Scientist: The target is the esterase TesA from Acidobacteriota: MLHRTAGALALLTSLVSTAACGADALPTAPSTSRASSPIVAVLGDSLSVSPSREASFPAVLQRRLEAEGLKWRVVNAGRYGDTTAQGLARLDDVLRERPAVLILALGANDGLNGVPVAIVRRQLDEIIRTSRSHGARVLLCGMETPPFHGWDYSLAFHAIYPDLAAFYDLPLVPFLLAGVFGDFDLNQPDMIHPNAAGAQRIADTVWPFLEPMVRVESLTAAR

The starting design is a 93-residue minibinder: DEDEDDPNETPEERAKRKEKARVKAFLKRLVARAVENIAKKYEDDEEELKKLIKEARDDVAELKKDKENSGIAAAWLTFLEKALELVRRRRRQ

Predicted structure:
């Protein structure tokens, strides 16, 4: 018997997979300027593909880049439900695109499932190291978890993100869901996954950290 | 009292203790906001809230039986249960 929560998750994952790969994706001759644009890749989970890939925060960032006259392409490598282990397992495919910037937005599902903090830290550390060895600059997105696994767990989970950012000298979005968490106006009815307005707010949270990274590439090239 | 710095702490230990307290307060506010919003939405419809709780419990149990990730469903169930407690407490006052 499919339960509402489990059924909704399975249905959303299936619809996103099927619709995104449909016959509508048919660029036989993409523009050379677009094909040669530097890439921002988003390695994320449900938060980066909700409410749909078209309305998700990576899509909002793409439109913001265009509005600012910044010729970058955003590749949304988010997968519904991914843990850090699942993101690491597909990292080589993401890095094959040679992104200049990788937005790392994983860990929320690990925290909800109580994955030991040492494991989550090790997975994120490997993602960061591997991405940098392929030439990507990493923007780390902070995650939080409710304390139903205990306060010690939630505090240790929180610390993963500033610790890694300090160790690798990374820009850090302090909390990806700032201003979104717990707000009916910004989430779907499950209060877990953002709606379109929530995705806009997430993009607004990310943008101040992303913008200097994409402008630094232009400045470095001019020198 | 409890707000005073421990004179036996190093400066580094004191900074970590204060940061943990700040993060804990922050997380408490996040949970309370979510619970309050659910309680407000269902303050006049306790039966619908109870139905959602039953559905969330069944989802958690089924995911665990199938050895699947149940963290999202468990978080939702926790918020719903706390919201029901709050709705009931407010009705009695």
């Amino acid at each position: 018997m499919l339960h509402r929560t489990a059924g909704a998750l399975a249905l959303l994952t299936s619809l996103v997979s099927t619709a995104a790969c449909g016959a509508d994706a048919l660029p036989t001759a993409p523009s050379t300027s677009r094909a040669s644009s530097p890439i921002v890749a988003v390695l994320g989970d449900s938060l980066s593909v909700s409410p749909s890939r078209e309305a998700s925060f990576p899509a909002v960032l793409q439109r913001r880049l265009e509005a600012e006259g910044l010729k970058w392409r955003v590749v949304n490598a988010g997968r519904y439900g991914d843990t850090t282990a699942q993101g690491l397992a597909r990292l080589d495919d993401v890095l094959r695109e040679r992104p200049a910037v990788l937005i790392l937005a994983l860990g929320a599902n690990d925290g909800l499932n109580g994955v030991p903090v040492a494991i989550v830290r090790r997975q994120l550390d490997e993602i960061i190291r591997t991405s940098r060895s392929h030439g990507a600059r990493v923007l780390l997105c902070g995650m939080e978890t409710p304390p139903f696994h205990g306060w010690d767990y939630s505090l240790a989970f929180h610390a993963i993100y500033p610790d890694l950012a300090a160790f690798y000298d990374l820009p850090l979005v302090p909390f990806l869901l700032a201003g979104v968490f717990g707000d009916f106006d910004l989430n779907q009815p499950d209060m877990i996954h953002p709606n379109a307005a929530g995705a806009q707010r997430i993009a607004d949270t990310v943008w101040p950290f992303l913008e200097p990274m994409v402008r630094v590439e232009s400045l470095t090239a001019a020198r | 009292d409890e707000d005073e710095d421990d004179p036996n702490e190093t400066p580094e230990e004191r900074a970590k203790r204060k940061e943990k307290a700040r993060v804990k307060a922050f997380l408490k506010r996040l949970v309370a906001r979510a619970v309050e919003n659910i309680a407000k939405k269902y303050e006049d419809d306790e039966e619908e809230l109870k139905k959602l709780i039953k559905e969330a419990r069944d989802d958690v149990a089924e995911l665990k039986k199938d050895k699947e990730n149940s963290g999202i469903a468990a978080a939702w169930l926790t918020f719903l249960e706390k919201a029901l407690e709050l709705v009931r407490r407010r009705r009695r006052q």

How does it sit?

Colleague: Every structure and binding outcome here is computed, not measured. The binder's first helix runs across the target's Trp151, Leu155, Phe175, Phe181 and Phe184. Its third helix meets the target's Leu112, Phe148, Met191 and Ile192. Each trial starts from the best design so far.

Scientist: Take leucine in place of Lys28 and lysine in place of Ile38. The old residues rest on the target's Trp151 and Phe184, respectively. Would you expect a looser hold?

Colleague: Yes, far looser in the prediction, so both swaps are dropped. No reliable pose emerges, and either could be responsible.

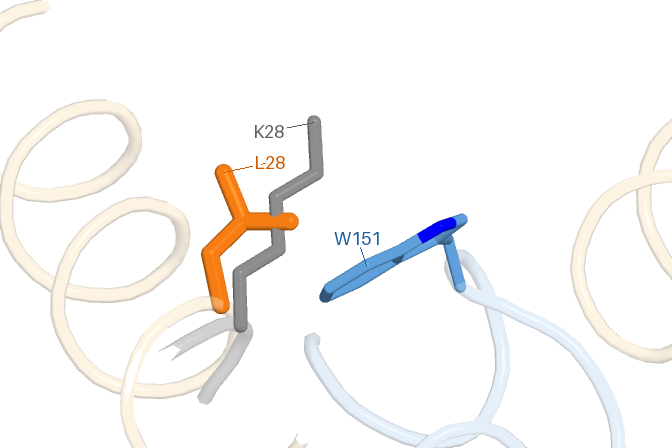
Leucine in place of Lys28 beside the target's Trp151, with old side chains gray, new ones orange and target residues blue. Dashes in these pictures mark polar contacts in a single prediction; some don't hold up in repeat predictions, and the text doesn't count them.

Scientist: I'm deciding whether to order phenylalanine in place of Arg33, which forms a salt bridge with the target's Asp183. Better or worse?

Colleague: Better; predicted binding improves, and we keep it. The ring lies against the target's Gly182 and Asp183. Covering that loop may be worth more than a salt bridge that competes with water.

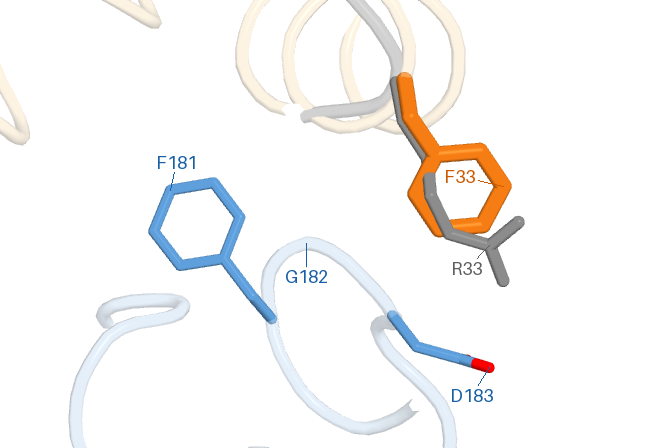
Phenylalanine in place of Arg33, with the target's Phe181, Gly182 and Asp183.

Scientist: Trp76 leans on the target's Asp190 and Met191. Would phenylalanine in its place compromise the hold?

Colleague: Unlikely; the predicted hold stays about the same, and Trp76 remains. Phenylalanine reaches both residues, so a smaller ring seems sufficient.

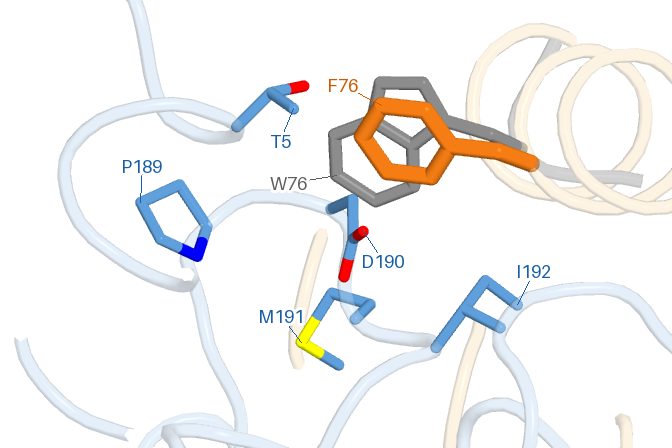
Phenylalanine in place of Trp76, with the target's Asp190, Met191 and Ile192.

Scientist: Asn37 hydrogen-bonds to the backbone of the target's Gly182, and both it and Ile38 touch the target's Phe184. Rate aspartate in place of Asn37 with phenylalanine in place of Ile38: positive, negative or null?

Colleague: Strongly negative for predicted affinity, with no dependable pose. Aspartate lacks asparagine's hydrogen-bond donor and brings negative charge near the target's Asp183, but the added ring could also be at fault. Neither stays.

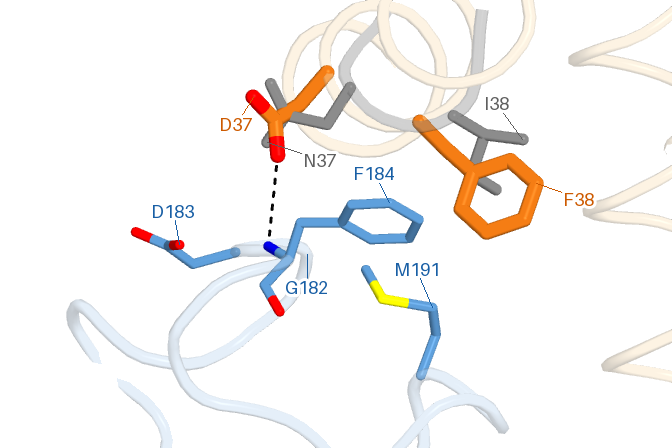
Aspartate in place of Asn37 and phenylalanine in place of Ile38, with the target's Gly182, Asp183 and Phe184.

Scientist: Leu30 contacts the target's Phe175 and Phe181. Tighter or looser with glutamate there, plus glutamine in place of Asn37?

Colleague: Neither, really, as modelled, so we keep neither. Glu30 retains only the target's Phe181, and Gln37 retains its Phe184 without the backbone bond. Apparently that bond is not indispensable.

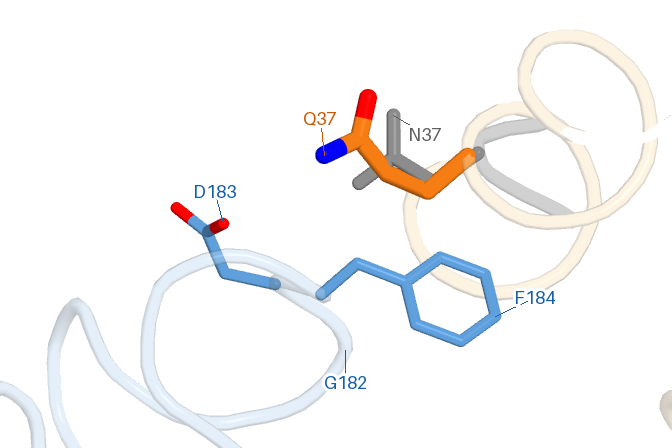
Glutamine in place of Asn37, with the target's Gly182, Asp183 and Phe184.

Scientist: Next come leucine in place of Lys28, isoleucine in place of Asn37 and phenylalanine in place of Asp59. Besides the contacts we know for the first two, Asp59 touches the target's Arg4 and hydrogen-bonds to its Thr5. Would the hold loosen?

Colleague: Yes, sharply in the prediction, and all are discarded. Three polar side chains turn hydrophobic, but without a trustworthy pose I can't say which matters.

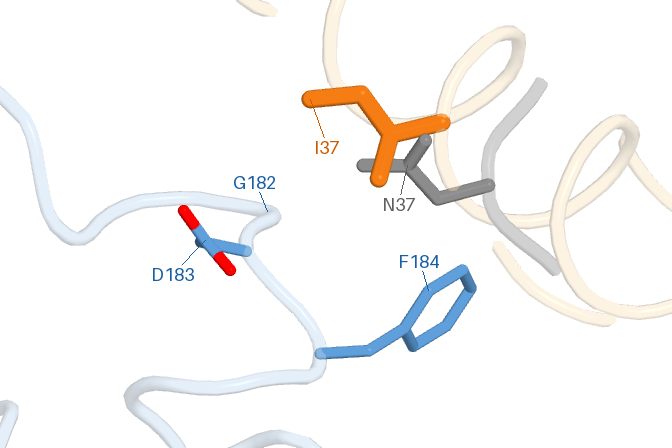
Isoleucine in place of Asn37, with the target's Gly182, Asp183 and Phe184.

Scientist: Lys20 grazes the target's Leu155, and Lys24 lies on its Trp151. Is histidine in place of Lys20 with tyrosine in place of Lys24 better or worse?

Colleague: Much worse for predicted binding, so both lysines stay for now. His20 still only grazes the target's Leu155, while Tyr24 reaches both that residue and Trp151. The contacts don't explain the drop, though losing positive charge near the target's Asp152 might.

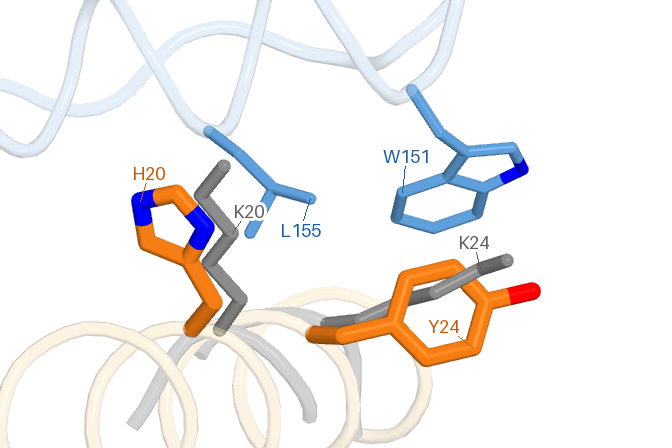
Histidine in place of Lys20 and tyrosine in place of Lys24, with the target's Trp151 and Leu155.

Scientist: What about arginine in place of both Lys20 and Lys28, by that same patch, and methionine in place of Lys82, which has no lasting target contact? Would that compromise the hold?

Colleague: Unlikely; it is predicted to tighten, and all three carry forward. Arg20 forms a salt bridge with the target's Asp152 and settles against its Leu155. Arg28 stays on the target's Trp151, and Met82 makes no persistent contact. The bridge is a plausible reason, but it isn't tested alone.

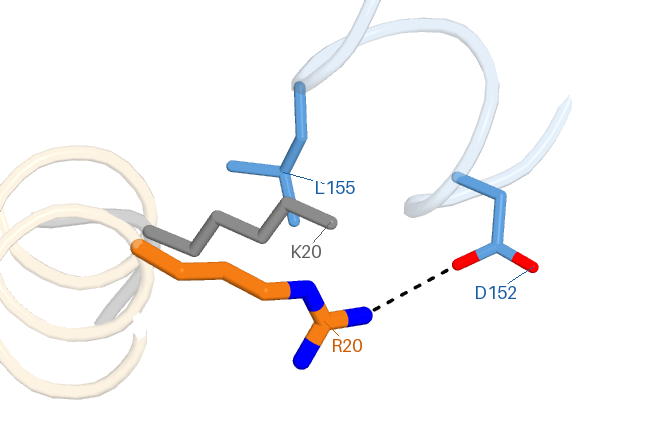
Arginine in place of Lys20, with the target's Asp152 and Leu155.

Scientist: Ile72 now touches the target's Ile192 and His193, and Phe79 its Pro146, Phe148 and Phe181. How do you rate glutamate in place of Ile72 with methionine in place of Phe79?

Colleague: Positive in the prediction, giving a new best design so far. Glu72 lies against the target's Leu112 and Ile192 and hydrogen-bonds to its His193. Met79 keeps only the target's Phe148, while the binder's Val31 and Ala34 gain contact with the target's Phe148 and Phe181, respectively. The new bond could help, as could closer seating of the first helix.

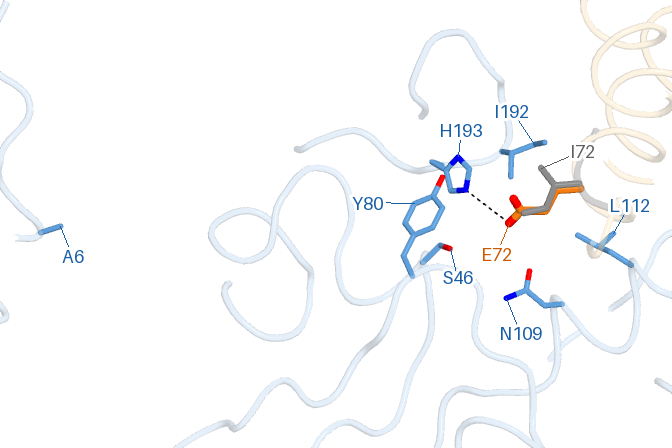
Glutamate in place of Ile72, with the target's Leu112, Ile192 and His193.

Scientist: Phe26 sits on the target's Glu144 and Phe175, and Ala34 on its Phe181. Tighter or looser with tryptophan in place of Phe26 and arginine in place of Ala34?

Colleague: Much looser, as computed, so neither is kept. Trp26 has the same partners, and Arg34 adds several, including a hydrogen bond to the backbone of the target's Met191. Yet the binder's Val31 leaves the target's Phe148, suggesting that extra bulk shifts the helix.

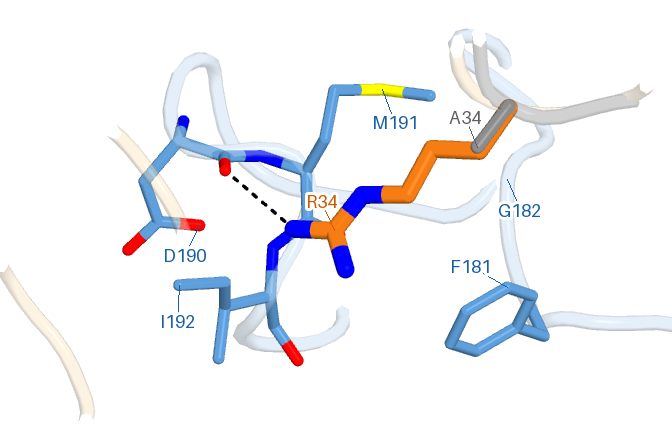
Arginine in place of Ala34, with the target's Phe181, Gly182, Met191 and Ile192.

Scientist: Consider glutamate in place of Arg20, alanine in place of Leu27 and aspartate in place of Glu72. Arg20 pairs with the target's Asp152, Leu27 touches its Glu144 and Trp151, and Glu72 bonds to its His193. Would you expect loosening?

Colleague: Yes, a large predicted loss with no credible pose, so all are dropped. Charge repulsion at 20, lost packing at 27 and shorter reach at 72 could each contribute.

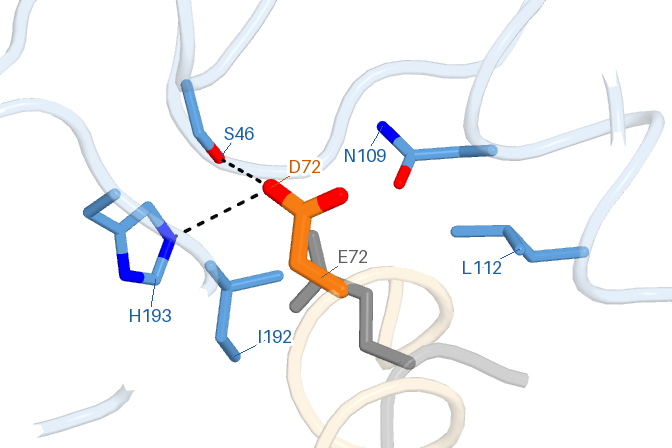
Aspartate in place of Glu72, with the target's Leu112, Ile192 and His193.

Scientist: Phe33 covers the target's Gly182 and Asp183, and Ala34 meets its Phe181. Would a variant with isoleucine in place of Phe33 and glutamate in place of Ala34 bind better or worse?

Colleague: Far worse, by prediction, and we leave it. Ile33 only brushes the loop, and Glu34 trades the target's Phe181 for its Gly182 and Met191. The binder's Val31 again loses contact. Lost ring coverage and crowding are both possible causes.

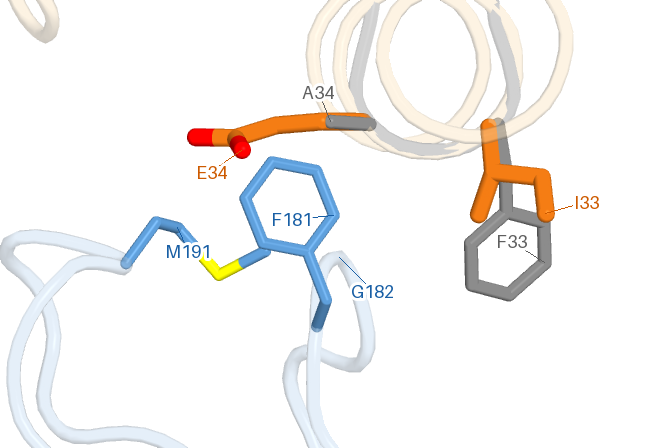
Isoleucine in place of Phe33 and glutamate in place of Ala34, with the target's Phe181, Gly182 and Met191 and the old binder overlaid on the new pose.

Scientist: Would glycine in place of Ala34, leucine in place of Glu72 and valine in place of Thr78 compromise the hold? The old residues touch the target's Phe181, His193 and Phe148, respectively.

Colleague: Yes, severely in the prediction; none stays. Gly34 loses the target's Phe181, and Leu72 keeps its packing but cannot hydrogen-bond to the target's His193. Val78 preserves the old contact. Either loss could matter, as could glycine's tendency to destabilize helices.

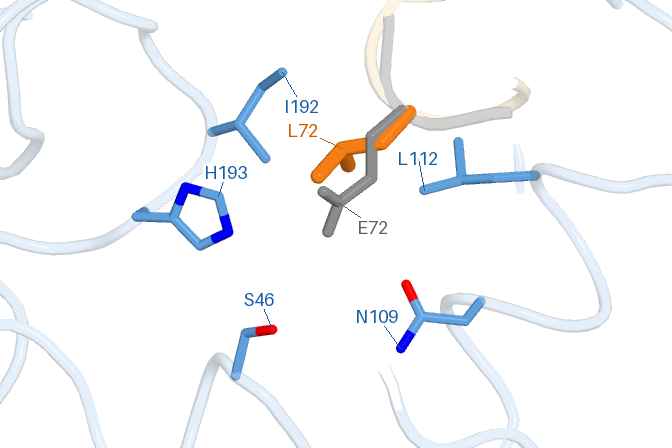
Leucine in place of Glu72, with the target's Leu112, Ile192 and His193.

Scientist: Rate tyrosine alone in place of Asn37, which still bonds to the target's Gly182 and touches its Phe184.

Colleague: Strongly negative for expected affinity, so Asn37 stays. Tyr37 keeps the target's Phe184 but loses the bond, and the binder's Val31 loses contact too. Since glutamine was tolerated without that bond, albeit alongside another swap, I suspect the ring fits poorly.

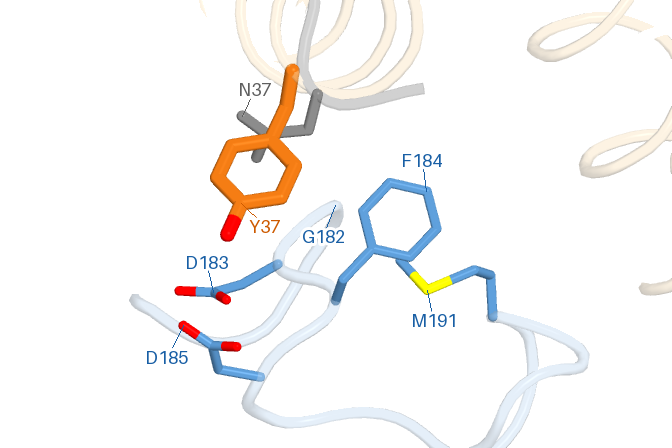
Tyrosine in place of Asn37, with the target's Gly182, Asp183 and Phe184.

Scientist: Tighter or looser with tryptophan in place of Asn37 and alanine in place of Glu72, whose partners include the target's Gly182 and His193, respectively?

Colleague: Far looser in the model, and both are set aside. Trp37 touches the target's Phe184 and Asp185, while Ala72 retains only its Ile192. Both hydrogen bonds vanish, and the ring may fit poorly, as tyrosine's seems to.

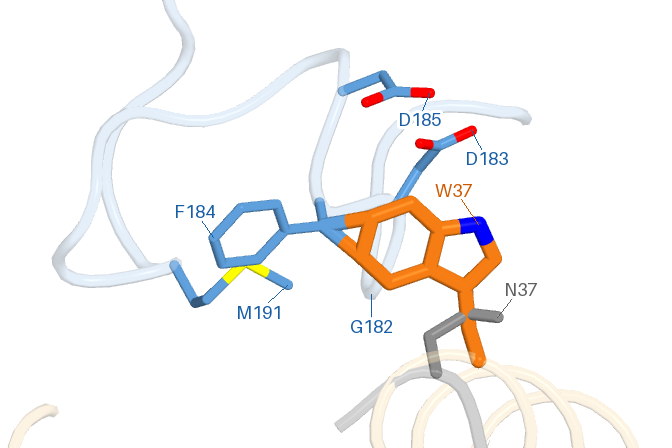
Tryptophan in place of Asn37, with the target's Gly182, Phe184 and Asp185.

Scientist: Ala34 and Ala75 rest on the target's Phe181 and Phe148. Would leucine in place of Ala34 and valine in place of Ala75 loosen the hold?

Colleague: Yes, greatly, as predicted, so the alanines remain. Leu34 adds the target's Gly182 and Met191, and Val75 adds its Leu112. But the binder's Val31, Phe33 and Ser70 all lose contacts, as though the larger side chains prop it away.

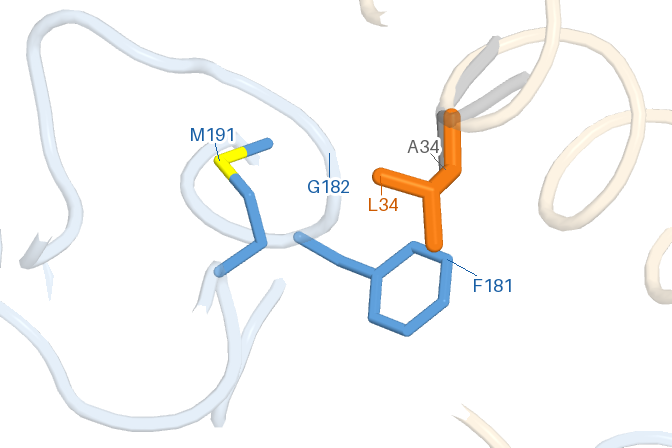
Leucine in place of Ala34, with the target's Phe181, Gly182 and Met191 and the old binder overlaid on the new pose.

Scientist: Suppose I order methionine in place of Phe33, on the target's Gly182 and Asp183, with tryptophan in place of Glu72, bonded to its His193. Better or worse?

Colleague: Much worse in predicted binding; neither is adopted. Met33 merely skims the target's Phe181. Trp72 lies against the target's Leu112 and Ile192 without the hydrogen bond. Either loss could account for it.

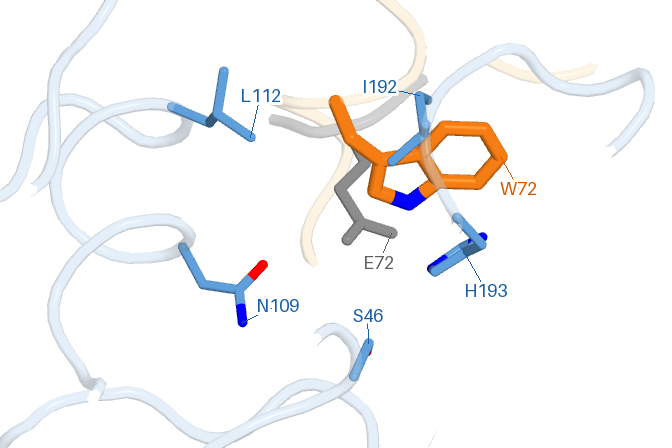
Tryptophan in place of Glu72, with the target's Leu112, Ile192 and His193.

Scientist: Which design comes out best overall?

Colleague: The one carrying Arg20, Arg28, Phe33, Glu72, Met79 and Met82. It is predicted to bind far better than the start, with a confidently modelled interface: DEDEDDPNETPEERAKRKERARVKAFLRRLVAFAVENIAKKYEDDEEELKKLIKEARDDVAELKKDKENSGEAAAWLTMLEMALELVRRRRRQ

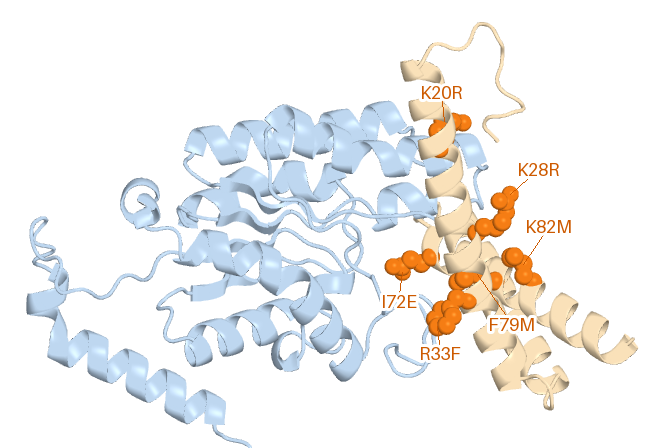
The final complex, with the target pale blue, the binder pale orange and side chains that differ from the start as orange spheres.

Scientist: So what does this target want from a binder?

Colleague: Along the first helix, the predictions favor positive side chains at 20, 24 and 28, by the target's Asp152 and Trp151. Hydrophobic residues at 23, 26, 27, 31 and 38 supply packing, while 30 seems more forgiving. They favor phenylalanine at 33 over the target's Gly182 and Asp183, alanine at 34 against its Phe181, and a neutral amide at 37.

On the third helix, they favor glutamate at 72 reaching the target's His193, alanine at 75 and methionine at 79 against its Phe148, and an aromatic ring at 76.

They disfavor large rings at 37, resizing Ala34, and giving up Phe33, Glu72 or the positive charges. Only Phe33, Phe76 and Tyr37 are tested singly, so the other preferences are inferred from combined swaps or contacts alone.